# Nanobody swaps against a phosphoribosyltransferase domain-containing protein

The target is a phosphoribosyltransferase domain-containing protein from the Patescibacteria group.

Target sequence: MLEYFGLKICGLTRKLPLIPISKNTKIASFNILGDAELTEKVATELSKRLKKYKFDYLVGPEVKVVPLIHELATKLRHKKYVICRKSVKPYMASPTILKPLSHFPKHVRPLVIDGADKEMLSGKKVVIVDDVVSTGVTIRMIKYLMDKIGAKVVATVAIIRQGEKQFDEIENFIYLAELPIFKETTI

Starting nanobody, numbered sequentially along the chain: QVQLQESGGGLVQAGGSLRLSCAASGRTSGIKAMGWFRQAPGKEREFVAAVFLSSGSTYNADSVKGRFTISRDNAKNTVSLQMNSLKPEDTAVYYCAASPFLHTYPDDDQYWGQGTQVTVSS

Backbone model:
């Protein structure tokens, strides 16, 4: 039987299962996908927090955060947003590909945007959106991709910051809740 | 109906230690987590530490990390809070809580003890 963590966020309560990630370590597993009620509330709160930044586009990774990015774009009255893909797709005319750096974990996938998105973002100010920031690898890859195409990241937002890892390198980091990493004491 | 019996509060000098204990009795089969909250005068009740009874996995509030250790004894449905390096700002009524989920906030599905006073003098 699973153990559950009770999360209170945006005035709502969610019951998050604990999932093993290593021998003595569990996380409270947060998944926004399919949660229309929480997505709307999170987008409302993040839109308020972002009003102090002047920027042109939201950017985030596929897949779980896409409904949030969409809702947030709508609340900010943005007409478009950009999703970084994990592979080159057949419809892409002029893809820009960022491969993981050699010191990143081996499971990390490439990030890809099409040439039309590169043209739209070049010379613009962007905000990175992710659902859960744990190691910060995804955020760093998107930041590097934006630098490569000449877009400036002015803030990063997430729903959840998970764990005790320091994110000093994430400038203007906004998040709504923290989730612990649970460790068992061995004899 | 679950009853929580607390013990171990008292007066202690700054830098000292205190050990709180809480035992759950009654219909405890639905209780999966136990822990401690505290409330200083004029402040809201705040989370201190909690443990999952089945796994022993723990979580401590940032303000007490490295100083407080929560532990459990499943045979007795008991948890203890070892409080070391106590500071005057740790002065509060400490409440034991028991619940089906681990919470870091007060909620309606929690059972509460009556509270035990911890006073840390300078």
């Amino acid at each position: 039987m699973l153990e559950y963590f009770g999360l209170k966020i945006c005035g709502l309560t969610r019951k998050l299962p604990l999932i093993p990630i290593s021998k003595n370590t569990k996380i409270a597993s947060f998944n926004i996908l399919g949660d229309a009620e929480l997505t709307e509330k999170v987008a409302t709160e993040l839109s308020k927090r972002l009003k102090k930044y002047k920027f042109d586009y939201l950017v985030g990774p596929e897949v779980k955060v896409v409904p949030l990015i969409h809702e947030l774009a709508t609340k900010l009255r943005h007409k478009k947003y950009v999703i970084c893909r994990k592979s080159v797709k057949p419809y892409m005319a002029s893809p820009t590909i960022l491969k993981p750096l050699s010191h990143f974990p081996k499971h990390v996938r490439p990030l890809v945007i099409d040439g039309a998105d590169k043209e739209m973002l070049s010379g613009k100010k962007v905000v990175i959106v992710d659902d859960v920031v744990s190691t910060g690898v995804t955020i760093r890859m998107i930041k590097y991709l934006m630098d490569k195409i000449g877009a400036k990241v002015v803030a990063t937002v997430a729903i959840i910051r998970q764990g005790e890892k320091q994110f000093d390198e994430i400038e203007n980091f906004i998040y709504l809740a923290e989730l612990p990493i649970f460790k068992e004491t061995t004899i | 109906q679950v009853q929580l019996q607390e013990s171990g509060g008292g007066l202690v000098q700054a830098g000292g230690s205190l050990r709180l204990s809480c035992a759950a009795s009654g219909r405890t089969s639905g209780i999966k987590a136990m822990g401690w909250f505290r409330q200083a005068p004029g402040k809201e009740r705040e989370f201190v530490a909690a443990v999952f009874l089945s796994s022993g996995s723990t979580y401590n509030a940032d303000s007490v990390k490295g100083r407080f250790t929560i532990s459990r004894d499943n045979a007795k449905n008991t948890v203890s809070l070892q409080m070391n390096s106590l500071k005057p700002e740790d002065t509060a009524v400490y409440y034991c809580a028991a619940s089906p989920f681990l919470h870091t906030y007060p909620d309606d599905d929690q059972y509460w003890g009556q509270g035990t006073q911890v006073t840390v003098s300078s």

All structures here are computed models of target and binder, and all binding outcomes are predictions from them, not measurements.

## 1. T104W

T104W, in the binder's CDR3 loop, is predicted to diminish binding. Thr104 rests against target Phe5, whereas the tryptophan variant cannot be placed reliably. The indole may be too bulky for this spot, and the starting sequence remains the working design.

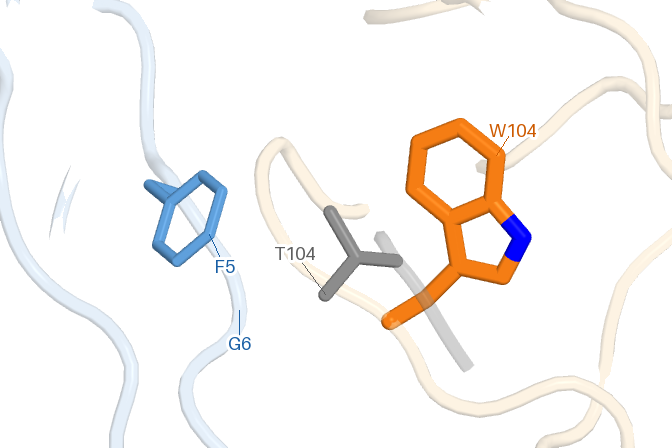
T104W overlaid on the earlier pose near target Phe5 and Gly6, with the old side chain gray, the new one orange and target residues blue. Only one of the repeated predictions is pictured each time, with dashes for its possible hydrogen bonds; a bond that most other predictions lack is treated as absent in the text.

## 2. S54R + S57A

With S54R + S57A in CDR2, computed binding goes up. Binder Ser54 hydrogen-bonds to target Glu3; the longer arginine lies along Met1 and Glu3 and holds Glu3 through a backbone hydrogen bond. Binder Ala57 only grazes target Phe182, where the serine packed. Wider coverage of the target's N-terminus may help, but neither swap is isolated. Both enter the working design.

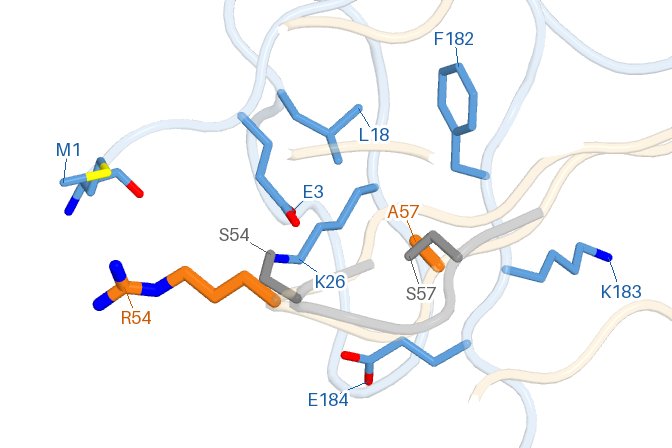
S54R + S57A with target Met1, Glu3 and Phe182.

## 3. F52Y + L53N

F52Y + L53N in CDR2 gives a predicted loss and is dropped. Binder Tyr52 keeps the phenylalanine's packing on target Glu3, Tyr4, Leu18 and Phe182 and adds a hydrogen bond to the Tyr4 backbone. Binder Asn53 gives up the leucine's faint touch on Glu3. Elsewhere in the binder, Tyr59 reaches target Phe5, but Arg54 stops packing on Glu3. The new bond may not repay the cost of burying a hydroxyl, though either swap could be responsible.

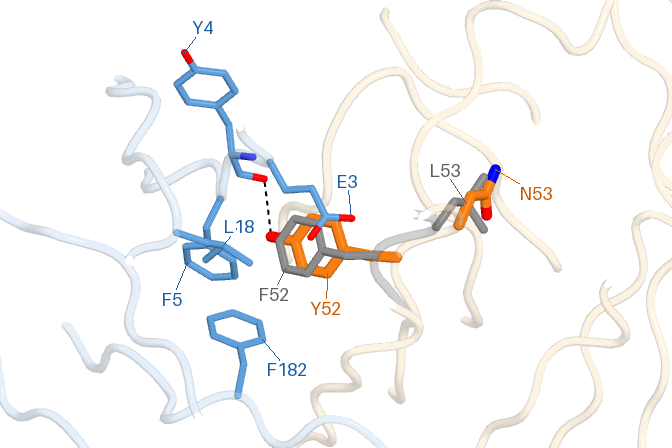
F52Y + L53N with target Glu3, Tyr4, Leu18 and Phe182.

## 4. G56N + L102Y

G56N + L102Y makes a poorer predicted binder and is set aside. In CDR3, Leu102 pairs its backbone with target Tyr4 and Gly6 and leans on Phe5. The variant docks differently, with its Tyr102 against target Asp168 and Glu169. In CDR2, Asn56 lacks even the glycine's light contact with target Lys183 to Thr185. Losing the backbone pairing plausibly explains the decline.

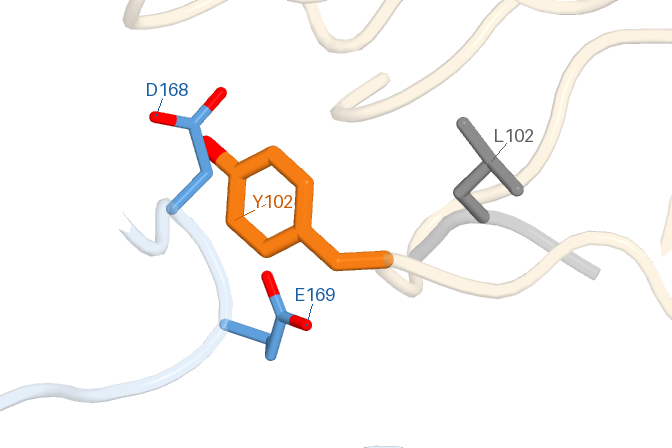
L102Y near target Asp168 and Glu169, with the old binder overlaid on the new pose.

## 5. G56L

G56L leaves computed binding about level and is not kept. Binder Gly56 merely brushes the target, while Leu56 forms a backbone-to-backbone hydrogen bond with target Thr185. This CDR2 position evidently has room for a side chain, but the added bond brings no clear benefit.

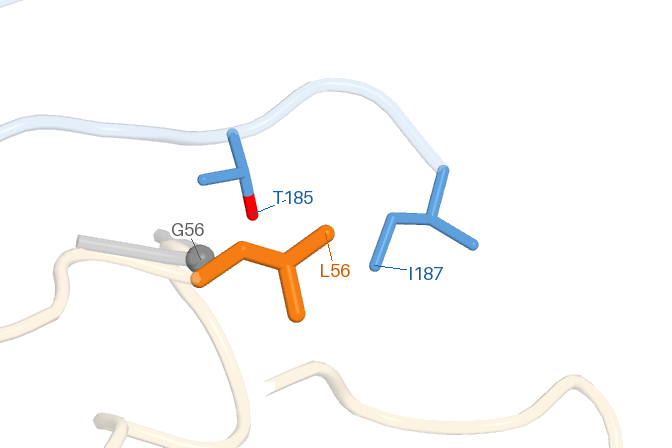
G56L beside target Thr185 and Ile187.

## 6. F101V

F101V in CDR3 is predicted to boost binding. Binder Phe101 packs on target Tyr4, Gly6 and Lys15; the valine keeps Tyr4 and Lys15 and trades Gly6 for Phe5. Compact, β-branched valine favors an extended backbone, which may suit the pairing of its neighbor with this target strand. Val101 joins the working design.

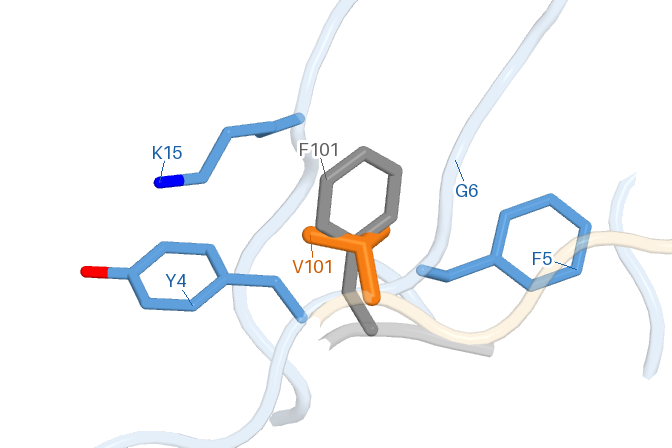
F101V with target Tyr4, Phe5, Gly6 and Lys15.

## 7. S29D

S29D has essentially no predicted effect. Neither serine nor aspartate at this CDR1 position makes lasting contact with the target, so the new charge has no apparent partner. The serine stays.

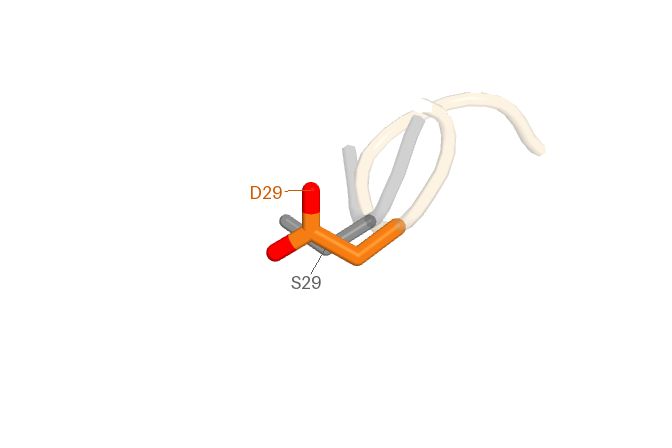
S29D, with no target residue near enough to draw.

## 8. L102S

With L102S, computed binding goes down sharply, and the swap is rejected. Besides its backbone bonds, binder Leu102 now packs on target Phe5 and Phe182. The serine variant has no dependable placement. Lost hydrophobic contact could contribute, but without a pose the cause is uncertain.

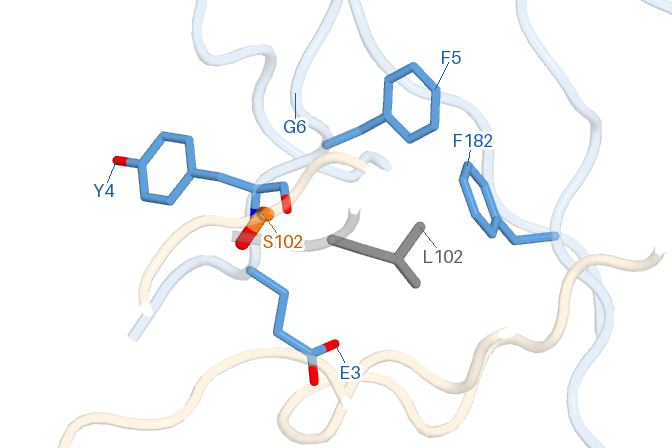
L102S overlaid on the earlier pose near target Tyr4, Phe5, Gly6 and Phe182.

## 9. S55D + A57K

S55D + A57K in CDR2 brings a large predicted loss and is discarded. Binder Ser55 hydrogen-bonds to target Glu3 through both backbone and side chain. Asp55 instead sets a negative charge beside that glutamate, despite forming a salt bridge with target Lys26. Binder Lys57 packs on target Lys26, Phe182 and Glu184, more contact than the alanine makes, but binder Arg54 lets go of Met1 and Glu3. Repulsion and the broken Glu3 bonds are likely causes, although the swaps are not separated.

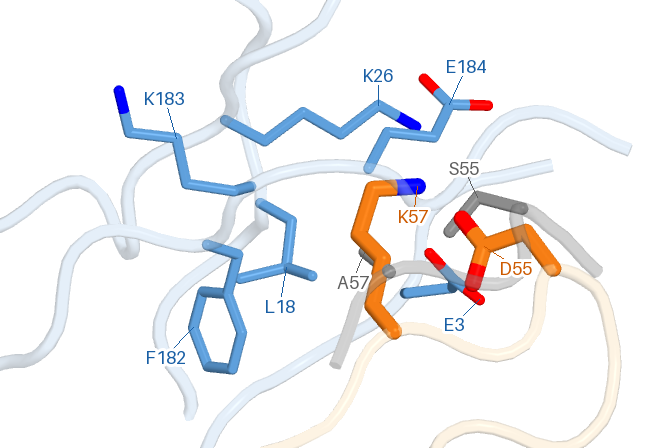
S55D + A57K with target Glu3, Lys26, Phe182 and Glu184.

## 10. A57D

A57D is neutral for predicted binding, so the alanine remains. Where binder Ala57 only skims the surface, the aspartate forms a salt bridge with target Lys26 and packs on Phe182, and binder Tyr59 gains Phe5. However, the new charge sits close to target Glu3, and binder Arg54 loses its Met1 packing and its backbone bond to Glu3. These effects appear to cancel.

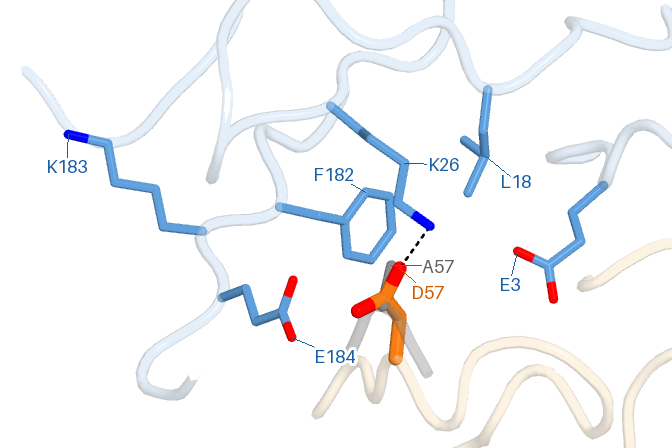
A57D with target Glu3, Lys26 and Phe182.

## 11. R54Y + T58V

After R54Y + T58V in CDR2, computed binding holds steady, and neither swap is adopted. Binder Tyr54 preserves the arginine's packing on target Met1 and Glu3 and its backbone bond to Glu3, but not its bond to the Met1 backbone. Binder Val58 retains the backbone pairing with target Lys183, exchanging the threonine's hydroxyl bond there for packing on Thr185. The surviving backbone bonds may matter more than these side chains.

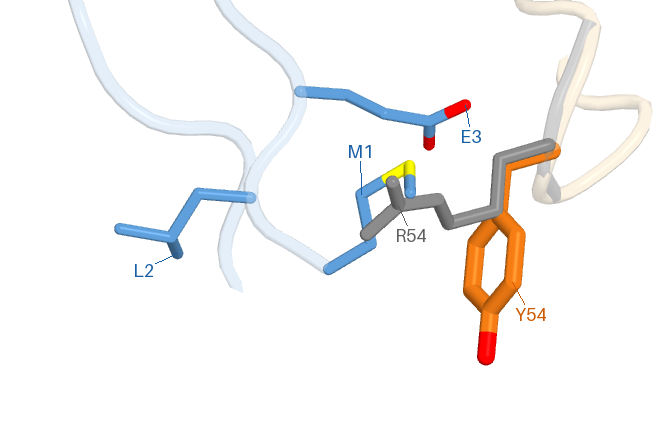
R54Y with target Met1, Leu2 and Glu3.

## 12. L102D + Y105W

L102D + Y105W in CDR3 is predicted to diminish binding greatly and is not kept. The binder's Leu102 lies against target Phe5 and Phe182, and its Tyr105 covers Gly6, Leu7, Lys8 and Thr13. No trustworthy pose emerges for the variant. A carboxylate beside aromatic rings and a larger ring at 105 are both possible liabilities.

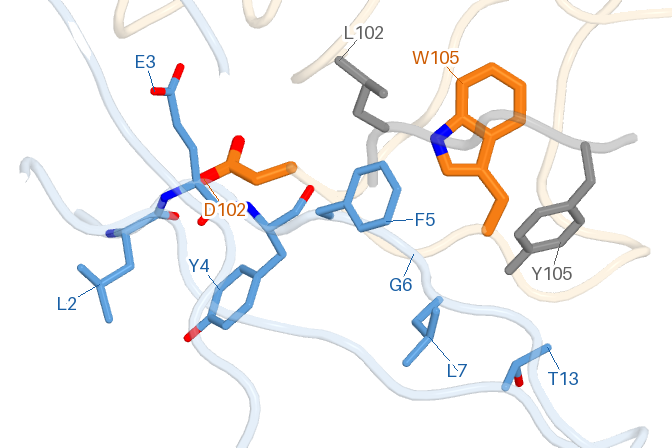
L102D + Y105W overlaid on the earlier pose along target Tyr4 to Leu7 and Thr13.

## 13. L102S + Y105F

L102S + Y105F yields a much poorer predicted binder and is dropped. The swaps remove the binder's leucine from target Phe5 and Phe182 and the hydroxyl from its ring near Lys8, and the docking becomes uncertain. L102S alone gives a similar result, so this design says little about Phe105 except that it offers no rescue.

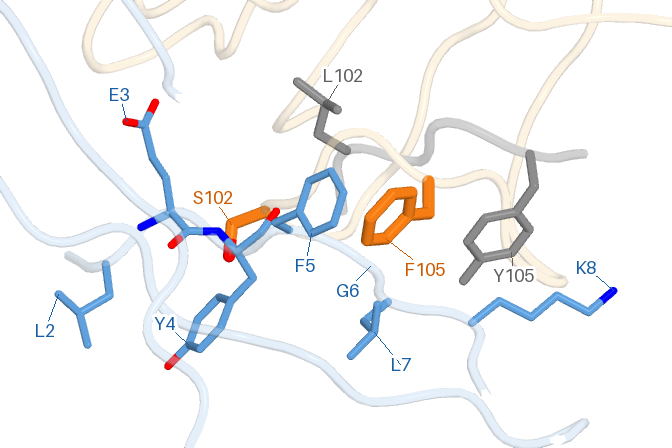
L102S + Y105F overlaid on the earlier pose along target Tyr4 to Lys8.

## 14. F52I + L102N

With F52I + L102N, computed binding goes down steeply, and the working design stands. Binder Phe52 and Leu102 both touch target Phe182, tying it to the strand around Tyr4. With isoleucine and asparagine in their places, the complex cannot be modeled with confidence. Disturbing both sides of this hydrophobic cluster may be the cause, but the share of each swap is unknown.

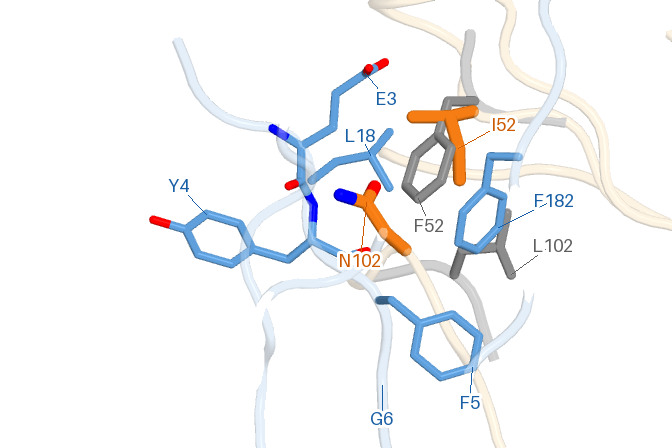
F52I + L102N overlaid on the earlier pose near target Tyr4, Phe5, Leu18 and Phe182.

## 15. R54S + T58S

R54S + T58S makes little difference to predicted binding and is not carried forward. Binder Ser58 reproduces both of the threonine's hydrogen bonds to the target Lys183 backbone. Binder Ser54 loses the arginine's hold on target Met1 and only grazes Glu3. Arginine therefore seems dispensable here, which cautions against crediting it alone for the predicted gain in design 2.

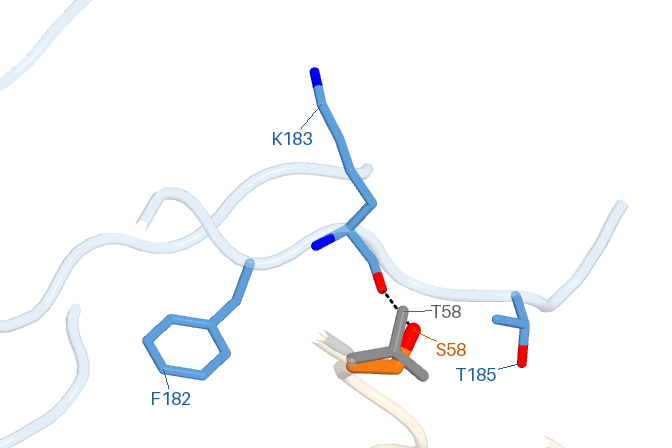
T58S with target Phe182, Lys183 and Thr185.

## 16. I31V + L102S

I31V + L102S produces a predicted gain, and both swaps enter the working design. Binder Ser102 gives up the leucine's packing on target Phe5 and Phe182 but keeps the backbone bonds to Tyr4 and Gly6. Binder Tyr59 now packs on Phe5, and framework Lys65 reaches target Glu164.

Only I31V separates this design from design 8 and its large predicted loss, yet neither isoleucine nor valine at this CDR1 position steadily touches the target. The contacts do not explain the reversal; an indirect effect on loop shape is possible. Leucine at 102 is evidently not essential.

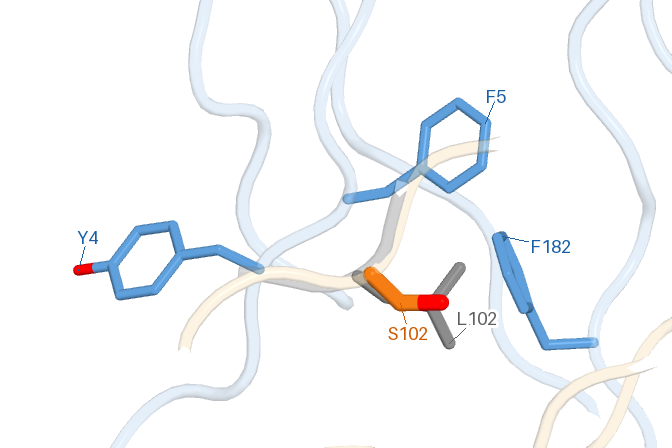
L102S with target Tyr4, Phe5 and Phe182.

## 17. G56S + Y105L

G56S + Y105L is predicted to diminish binding severely and is rejected. Binder Gly56 lightly touches target Lys183 and Glu184, and binder Tyr105 packs on Lys8; the variant finds no reliable position. Since position 56 tolerates leucine in design 5, loss of the flat ring against the lysine is the likelier cause, though it is not tested alone.

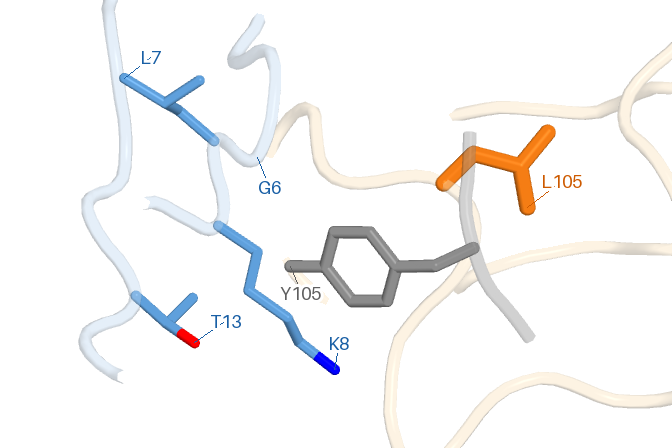
Y105L overlaid on the earlier pose near target Gly6, Leu7, Lys8 and Thr13.

## 18. R54L + V101Y

R54L + V101Y leads to a large predicted loss and is discarded. Binder Arg54 lies on target Met1 and Glu3, and binder Val101 fits against Tyr4, Phe5 and Lys15. The variant's placement is unresolved. Position 54 accepts serine and tyrosine in other designs, while valine outperforms phenylalanine at 101, so the returning ring is the stronger suspect.

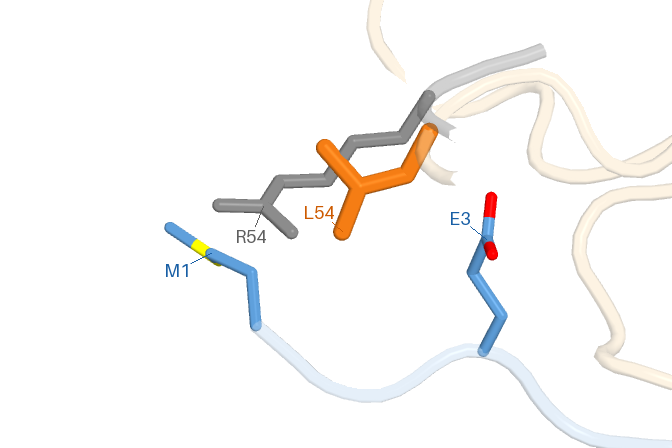
R54L overlaid on the earlier pose near target Met1 and Glu3.

## The best design and what the target favors

Design 16 is the best overall, combining I31V + S54R + S57A + F101V + L102S. It is a far better predicted binder than the start, and its interface is modeled with confidence.

Final sequence: QVQLQESGGGLVQAGGSLRLSCAASGRTSGVKAMGWFRQAPGKEREFVAAVFLRSGATYNADSVKGRFTISRDNAKNTVSLQMNSLKPEDTAVYYCAASPVSHTYPDDDQYWGQGTQVTVSS

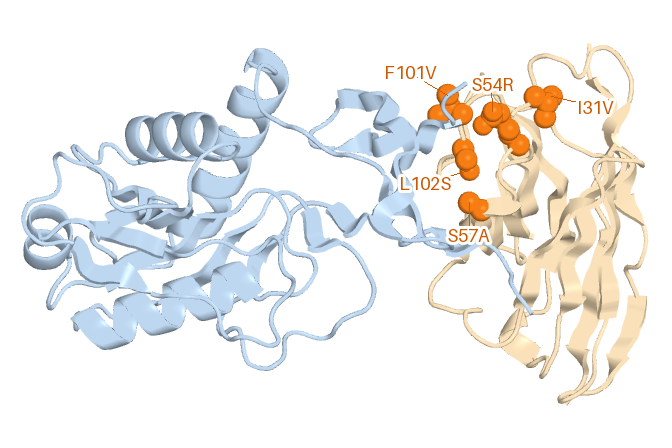
The whole final complex, with the target pale blue, the binder pale orange and side chains that differ from the start as orange spheres.

The predictions favor a binder that holds two target stretches, Glu3 to Lys8 and Pro180 to Lys183, through backbone hydrogen bonds and aromatic packing. Binder position 102 pairs with target Tyr4 and Gly6, and position 58 with Lys183, while binder Phe52 and Tyr59 span the two stretches.

In CDR3, they favor compact valine at 101, threonine at 104 and tyrosine at 105. Position 102 takes leucine, or serine when accompanied by Val31. In CDR2, they favor phenylalanine at 52 and an uncharged hydrogen-bond donor, serine, at 55 facing target Glu3; positions 54, 56, 57 and 58 are more permissive.

The modeled outcomes argue against large rings at binder positions 101 and 104 and, from paired swaps only, against tyrosine or aspartate at 102 and a negative charge at 55. An added hydrogen bond or salt bridge brings no predicted gain where the binder's hold on target Glu3 loosens.